The target is the ribosome maturation factor RimM from Tepidimonas alkaliphilus.

Target sequence: MLPADAVAVGWVRDAWGVRGWIRVQGVAQGGDALAHAKRWYLAPPDQGPLARAFQAFQAPVEVSVRQVRRHAAAWVACLDGITDRTQAQQLRGAVVHVARADFPPLQDPNEYYWVDLIGLQVVNRQGLALGVVRELLSTGPHAVLCLEDAASAPPRQRLIPFVGAYIDRVDLAAKRITVDWQPDYDD

Starting minibinder: MEIELDEEELEDVIMFLYILMKFRGYKAEEIKEFLKKLNNSELVELLKKLEKSHPDFRIKIPPK

Backbone model:
């Protein structure tokens, strides 16, 4: 069973070598979590083309990670209990999760994990709700919050640069971001 | 424009898209409904777009 705070950070692409190592395709820079964590949670793919063919297990399994190494544009890993190529091949399609609690700690108060910002409510200085963060985009030098404002008729999307000029406060405990933004800036 | 992908290539593209979208906070059913509407060329273009616009895992705002 996946922990409540599991974050999907990659998937098993194939076996690597004959000793049971696997090649894992990470997403984003999720490799910090992959390389840091001592435990991964492998889930059967629940959607997508590999879901029908996947037979290695029917519910998520916890695995201990012995080694993880960067290899080209992906990662190779040695997991306890996976010792030959046949076992490794059967894992193709498994979705790799790391518990959010097992992410490396952040020490900079102005630094956030991207996953922590998804779903936060965004309000302006006057308390007006501007929407909920649905995703972030990179524009090179900074990120942009992509908000969905379902209260508008019709529902609308807003783009707010994630920079000090607009962001007053990120309050993860309250699940809220306060911004210096007015609705007419969208025009 | 339609492009040709063999079965394994298509599987890899869809898995990559699926995990990227899950990482961004989309639910599995949202992803399924969105991707099933796309042809192979659109899937590859979406993947390229998401890879180019993908934010860093850690995001920093400048101090004031």
């Amino acid at each position: 069973m996946l922990p409540a705070d599991a974050v999907a950070v990659g998937w098993v692409r194939d076996a690597w070598g004959v000793r049971g190592w696997i090649r894992v395709q990470g997403v984003a820079q999720g490799g910090d979590a992959l390389a840091h964590a001592k435990r991964w949670y492998l889930a059967p793919p629940d959607q997508g083309p590999l879901a029908r063919a996947f037979q290695a297990f029917q519910a998520p399994v916890e695995v201990s990670v012995r080694q993880v190494r960067r290899h080209a544009a992906a990662w190779v890993a040695c997991l306890d209990g996976i010792t030959d190529r046949t076992q490794a091949q059967q894992l193709r399609g498994a979705v790799v999760h790391v518990a959010r609690a097992d992410f490396p700690p952040l020490q900079d108060p102005n630094e956030y994990y991207w996953v922590d910002l998804i779903g936060l409510q965004v309000v302006n200085r006057q308390g007006l709700a501007l929407g909920v963060v649905r995703e972030l985009l990179s524009t090179g030098p900074h990120a942009v919050l992509c908000l969905e404002d379902a209260a508008s008729a019709p529902p609308r999307q807003r783009l707010i640069p994630f920079v000090g000029a607009y962001i007053d406060r990120v309050d993860l405990a309250a699940k809220r971001i306060t911004v210096d933004w007015q609705p007419d800036y969208d025009d | 424009m339609e492009i040709e992908l063999d079965e394994e290539e298509l599987e890899d593209v869809i898995m990559f898209l699926y995990i990227l979208m899950k990482f961004r906070g989309y639910k599995a059913e949202e992803i399924k409904e969105f991707l099933k509407k796309l042809n192979n060329s659109e899937l590859v273009e979406l993947l390229k777009k998401l890879e180019k616009s993908h934010p860093d895992f850690r995001i920093k705002i400048p101090p004031k």

Every structure and every shift in binding described here is a prediction, not a measurement.

What happens when the binder changes aspartate 12 to glutamate and lysine 64 to aspartate? Predicted affinity stays about the same. The first change lengthens an acid in helix 1 and the second reverses the last side chain's charge. Neither this mutant nor the starting design docks convincingly, and the start is kept.

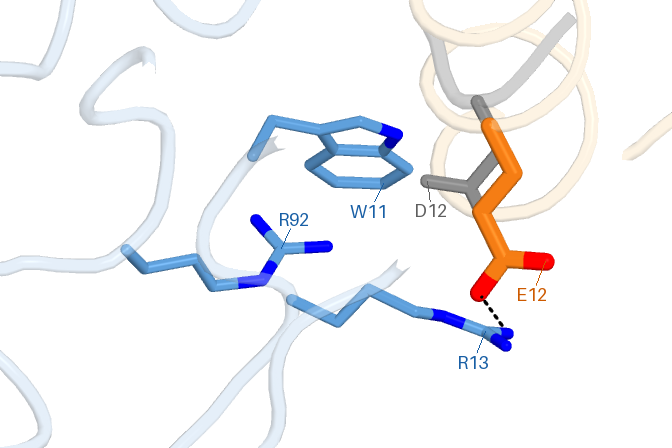
Aspartate 12 to glutamate, with the old side chain gray, the new one orange, and target Trp11, Arg13 and Arg92 blue. Throughout, dashed lines are the polar contacts of just the one model drawn; the discussion ignores those that don't recur across predictions.

How does the start respond to leucine 20 to alanine, lysine 22 to tyrosine and tyrosine 26 to glutamine? The mutant underperforms in silico and is dropped. The changes lie in helix 1 and the following loop, but without a reliable placement for either design, contacts cannot explain the loss.

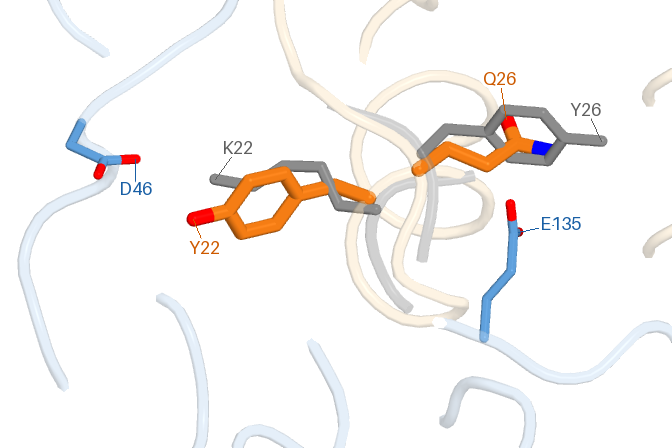
Tyrosine 26 to glutamine and lysine 22 to tyrosine, with target Asp46 and Glu135 and the old binder overlaid on the new pose.

Do two new aromatics, glutamate 11 to phenylalanine and arginine 58 to tyrosine, make a difference? They are expected to leave affinity much as it was. Trading charges for rings in helix 1 and the strand still yields no dependable binding mode.

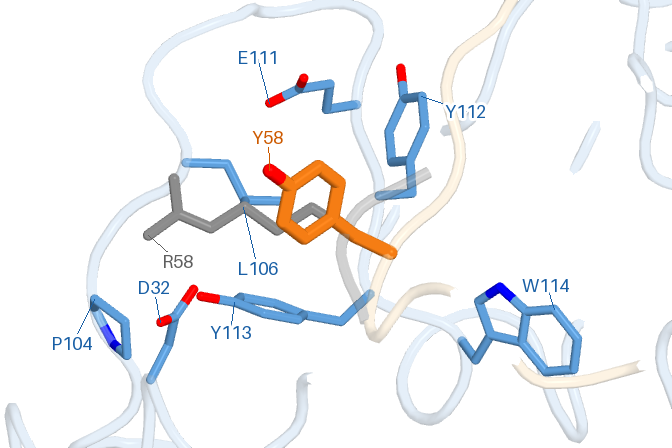
Arginine 58 to tyrosine, shown with target Asp32, Leu106, Glu111 and Tyr113.

What if aspartate 12 to glutamate comes with histidine 54 to proline and isoleucine 59 to valine? The computed result is another tie. A more constrained loop and a smaller strand side chain leave the docking uncertain, so the start remains the best design so far.

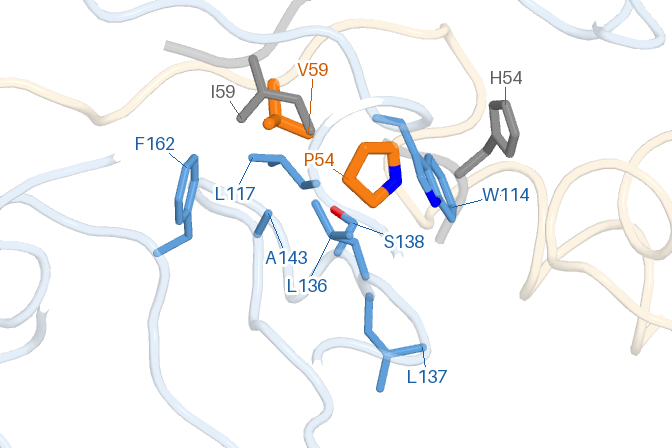
Isoleucine 59 to valine and histidine 54 to proline, with target Trp114, Leu117, Leu136 and Phe162.

What does arginine 58 to lysine do alone? It is expected to enhance affinity, and it is carried forward. A well-defined complex now appears, in which Lys58 on the binder's strand forms a salt bridge with target Asp32 and rests against Leu106, Glu111 and Tyr113. Arginine is also positive, so lysine's slimmer shape may be what suits the site.

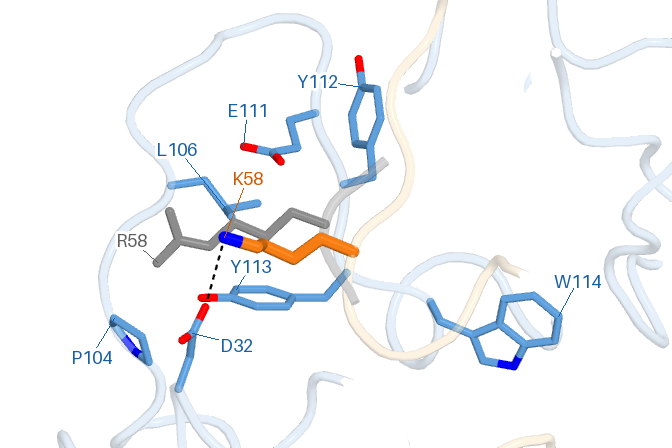
Arginine 58 to lysine among target Asp32, Leu106, Glu111 and Tyr113.

With Lys58 in place, how does proline 62 to serine fare? It performs about equally in silico and is not kept. Both loop residues touch target Val163. Serine, which has the backbone NH that proline lacks, adds main-chain hydrogen bonds with target Phe162 and Gly164, but these bring no clear advantage here.

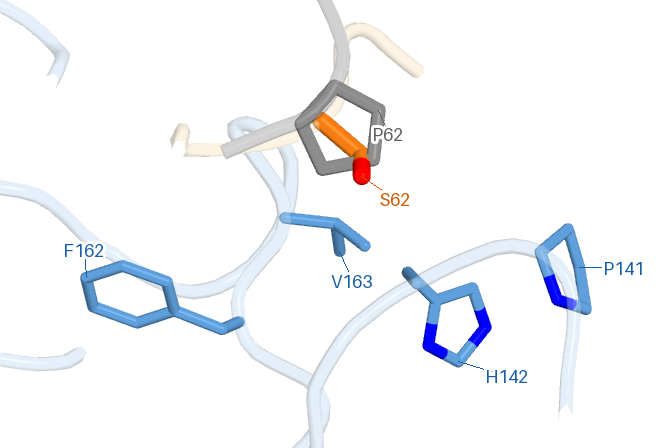
Proline 62 to serine beside target Pro141, His142, Phe162 and Val163.

What follows from alanine 28 to histidine, proline 55 to leucine and aspartate 56 to phenylalanine? Together they are expected to reduce affinity. Beforehand, the binder's Ala28 in helix 2 grazes target Gln47, while in the loop Pro55 leans on target Trp114 and Asp56 makes only glancing contacts. The mutant loses its defined placement, perhaps through added bulk, though no single change can be blamed.

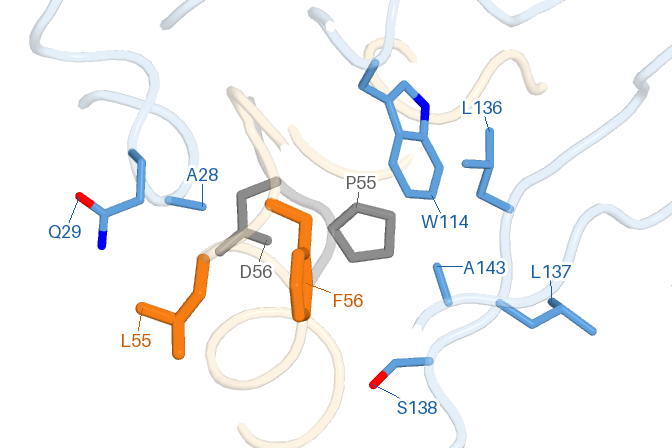
Aspartate 56 to phenylalanine and proline 55 to leucine, overlaid on the earlier pose with target Ala28, Gln29 and Trp114.

Does arginine 24 to isoleucine, in helix 1, matter? Predicted affinity hardly moves, so arginine stays. Either side chain lies against target Trp114, suggesting that this contact needs no charge. New backbone hydrogen bonds from the binder's Ser53 and Phe57 do not tip the balance.

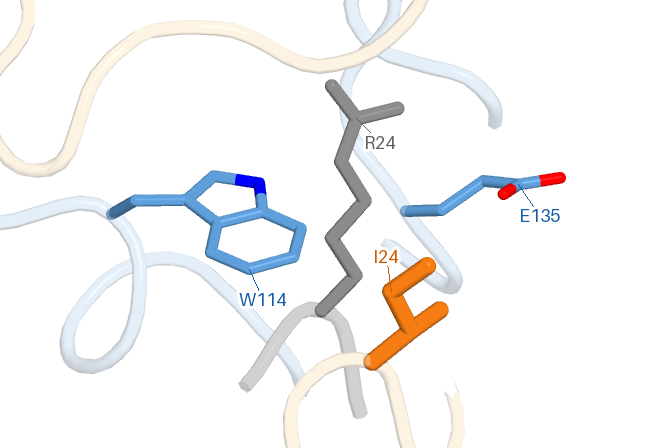
Arginine 24 to isoleucine with target Trp114 and Glu135.

What is the effect of methionine 15 to phenylalanine? It is expected to reduce affinity sharply. Met15 in the binder's first helix nestles against target Trp11, Pro49 and Leu50, whereas the mutant cannot be placed reliably. A flexible chain probably fits this hydrophobic patch in a way a rigid ring cannot.

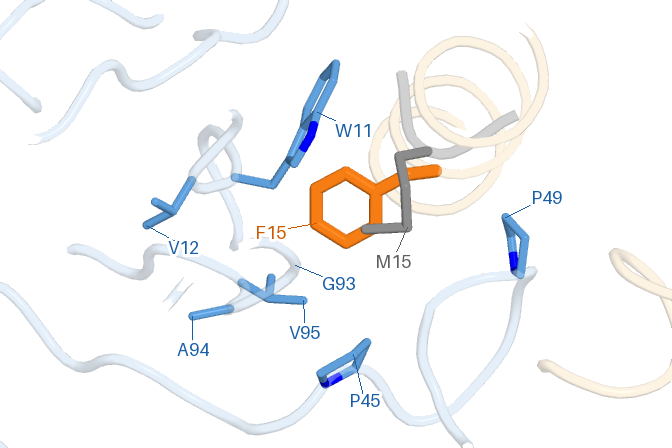
Methionine 15 to phenylalanine, overlaid on the earlier pose with target Trp11, Pro45 and Pro49.

How about glutamate 11 to tryptophan, methionine 15 to glutamine and glutamate 30 to arginine? This mutant underperforms badly in silico. It removes the binder's salt bridges from Glu11 to target Arg92 and from Glu30 to target Arg134, and makes position 15 polar. Any of these could explain why no trustworthy complex remains.

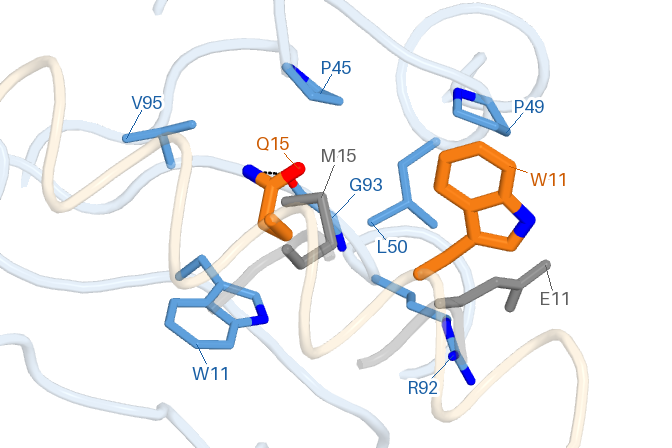
Methionine 15 to glutamine and glutamate 11 to tryptophan, with target Trp11, Pro49, Leu50 and Arg92.

What comes of tyrosine 18 to glutamine, phenylalanine 23 to glycine and phenylalanine 57 to glycine? The mutant outperforms the best design so far by a wide margin in silico and replaces it. In helix 1, Tyr18 hydrogen-bonds to target Asp46, while Gln18 reaches the backbone of both Asp46 and Gln47. Gly23 gives up the ring's packing against target Val7, Val27, Trp114 and Val115. In the loop, Gly57 also sheds packing, but keeps a backbone bond with target Trp114 and adds one with target Ala28. Less bulk may let the binder seat itself better, though the three contributions cannot be separated.

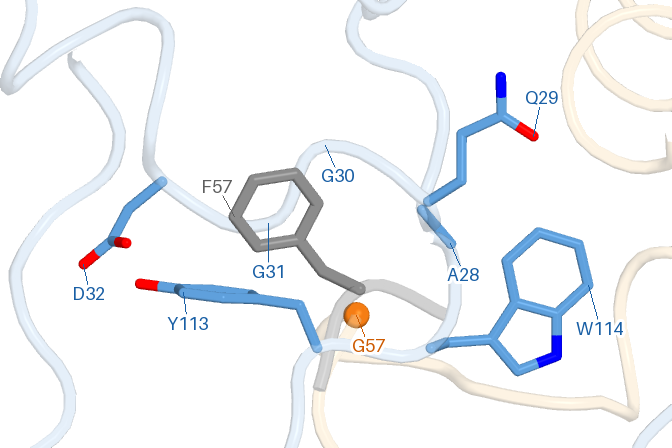
Phenylalanine 57 to glycine with target Ala28, Gly30, Tyr113 and Trp114.

From there, where do isoleucine 19 to valine, glycine 23 to glutamate and glycine 57 to alanine lead? They are expected to reduce affinity greatly. The binder's Val19 keeps isoleucine's hydrophobic partners but loses a backbone hydrogen bond to target Gln29, and Ala57 loses the bond with target Ala28. Glu23 presses against target Gln29, Trp114 and Val115. A charge in that largely nonpolar spot may be costly, but the cause is not isolated.

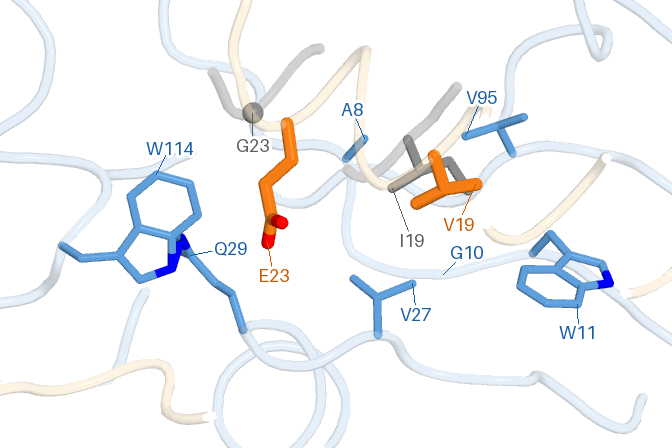
Isoleucine 19 to valine and glycine 23 to glutamate, with target Trp11, Val27, Gln29 and Trp114.

How does phenylalanine 16 to leucine compare? It underperforms in silico. Phe16 in the binder's first helix spans target Trp11, Gln25 and Val27, while leucine reaches only Trp11. This surface appears to need the ring's breadth as well as its hydrophobicity.

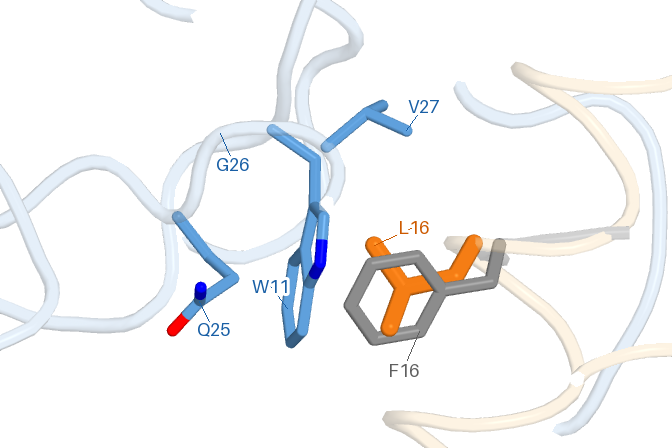
Phenylalanine 16 to leucine with target Trp11, Gln25, Gly26 and Val27.

What if leucine 46 to threonine is paired with proline 62 to serine? The pair is expected to enhance affinity, and both are kept. The binder's Ser62 gives up proline's contact with target His142, retains Val163, and again bonds to the backbone of Phe162 and Gly164. Position 46, in helix 3, has no lasting contact with the target before or after. Since serine alone is neutral in the earlier design, the gain may depend on Thr46 or on the changes adopted since.

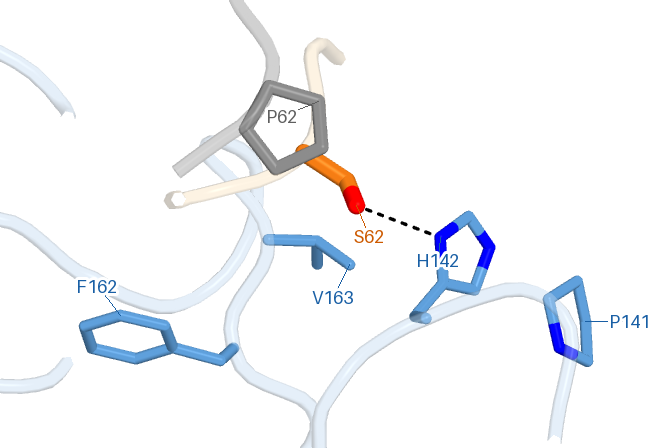
Proline 62 to serine with target His142, Phe162 and Val163.

What do isoleucine 19 to leucine and glycine 57 to glutamine produce? The mutant outperforms in silico and becomes the best design so far. The binder's Leu19 still meets target Gly10, Val27 and Val95 but loses Ala8, Trp11 and Gln29, and Gln57 keeps only the backbone bond with target Trp114. Meanwhile, binder Ser53 gains a hydrogen bond and packing with that tryptophan, and His54 meets target Gln29. The benefit may therefore come from a resettled loop.

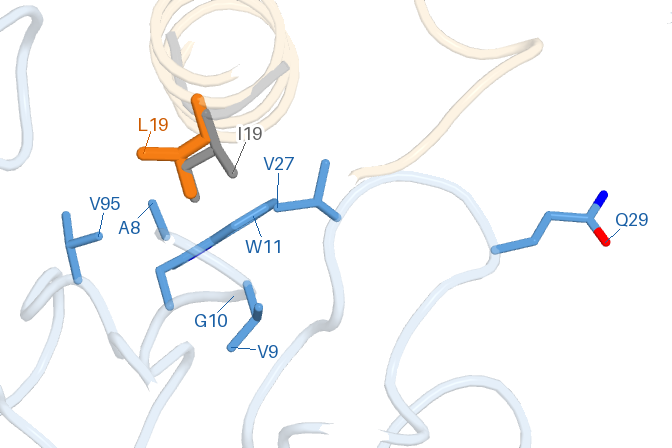
Isoleucine 19 to leucine among target Gly10, Trp11, Val27 and Val95.

How do alanine 28 to arginine and lysine 60 to phenylalanine turn out? They are expected to reduce affinity. On the binder's strand, Phe60 lies against target Asp108 and Glu111, replacing lysine's salt bridge to Asp108 with a ring beside two acids. Arg28 bonds to the backbone of target Asp46, while binder Gln18 loses its own bond there. Either exchange could outweigh the contacts gained elsewhere.

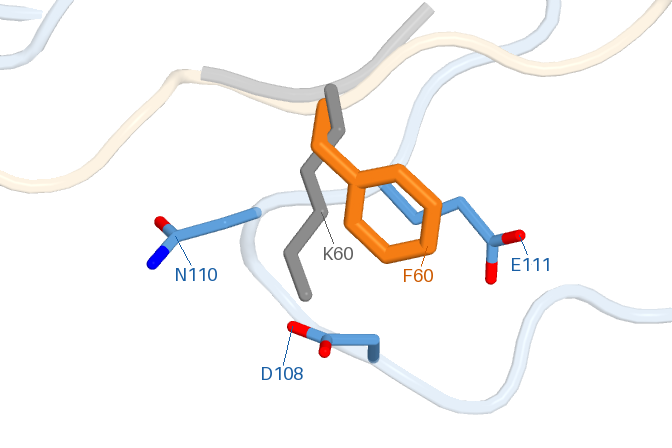
Lysine 60 to phenylalanine with target Asp108, Asn110 and Glu111.

What does isoleucine 31 to serine do in helix 2? Computed affinity is essentially unchanged, and isoleucine stays. Serine turns a faint contact with target Gln47 into a hydrogen bond, but binder Ala28 loses its backbone bond to the same residue, so the effects may cancel.

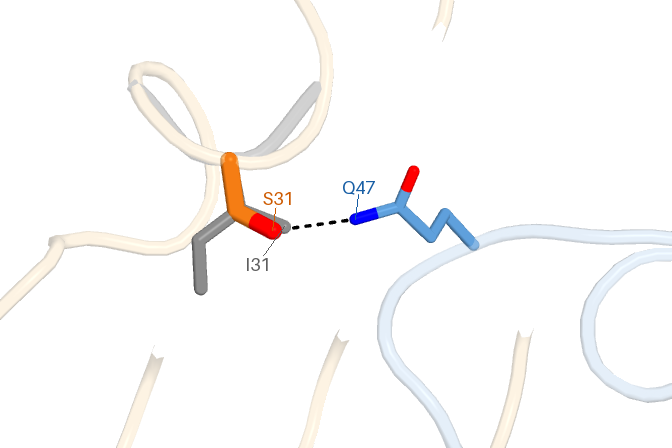
Isoleucine 31 to serine beside target Gln47.

The best design overall carries Gln18, Leu19, Gly23, Thr46, Gln57, Lys58 and Ser62, and it far outperforms the start in silico, with a confidently modelled interface.

Final sequence: MEIELDEEELEDVIMFLQLLMKGRGYKAEEIKEFLKKLNNSELVETLKKLEKSHPDQKIKISPK

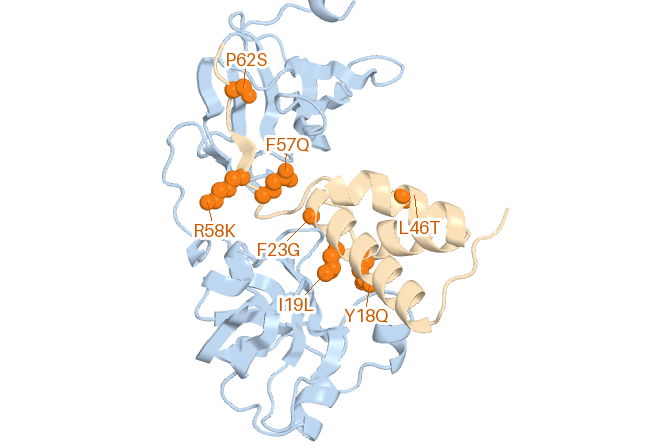
The whole final complex, with the target pale blue, the binder pale orange, and side chains that differ from the start as orange spheres.

The predictions favor a binder that holds RimM mainly with its first helix and its C-terminal loops and strand. On the helix, they favor flexible, hydrophobic Met15 and aromatic Phe16 around target Trp11. The best model also sets aliphatic Leu19 against target Val27 and Val95, polar Gln18 at the backbone of target Asp46 and Gln47, and acids at binder positions 8, 11 and 12 opposite target Arg13 and Arg92.

Along the strand, they favor lysine at 58, although in the final model it keeps only its packing, without the salt bridge. Binder Lys60 pairs with target Asp108, hydrophobic Ile59 and Ile61 cover target Phe162, and the binder's backbone hydrogen-bonds to the target at positions 57, 59, 61 and 62.

The clearest changes to avoid are phenylalanine at binder position 15 and leucine at 16. Less certainly, because they come from combined changes, the predictions also disfavor glutamate at 23, bulky hydrophobic residues at 55 and 56, and the loss of the salt-bridging charges at 11, 30 and 60.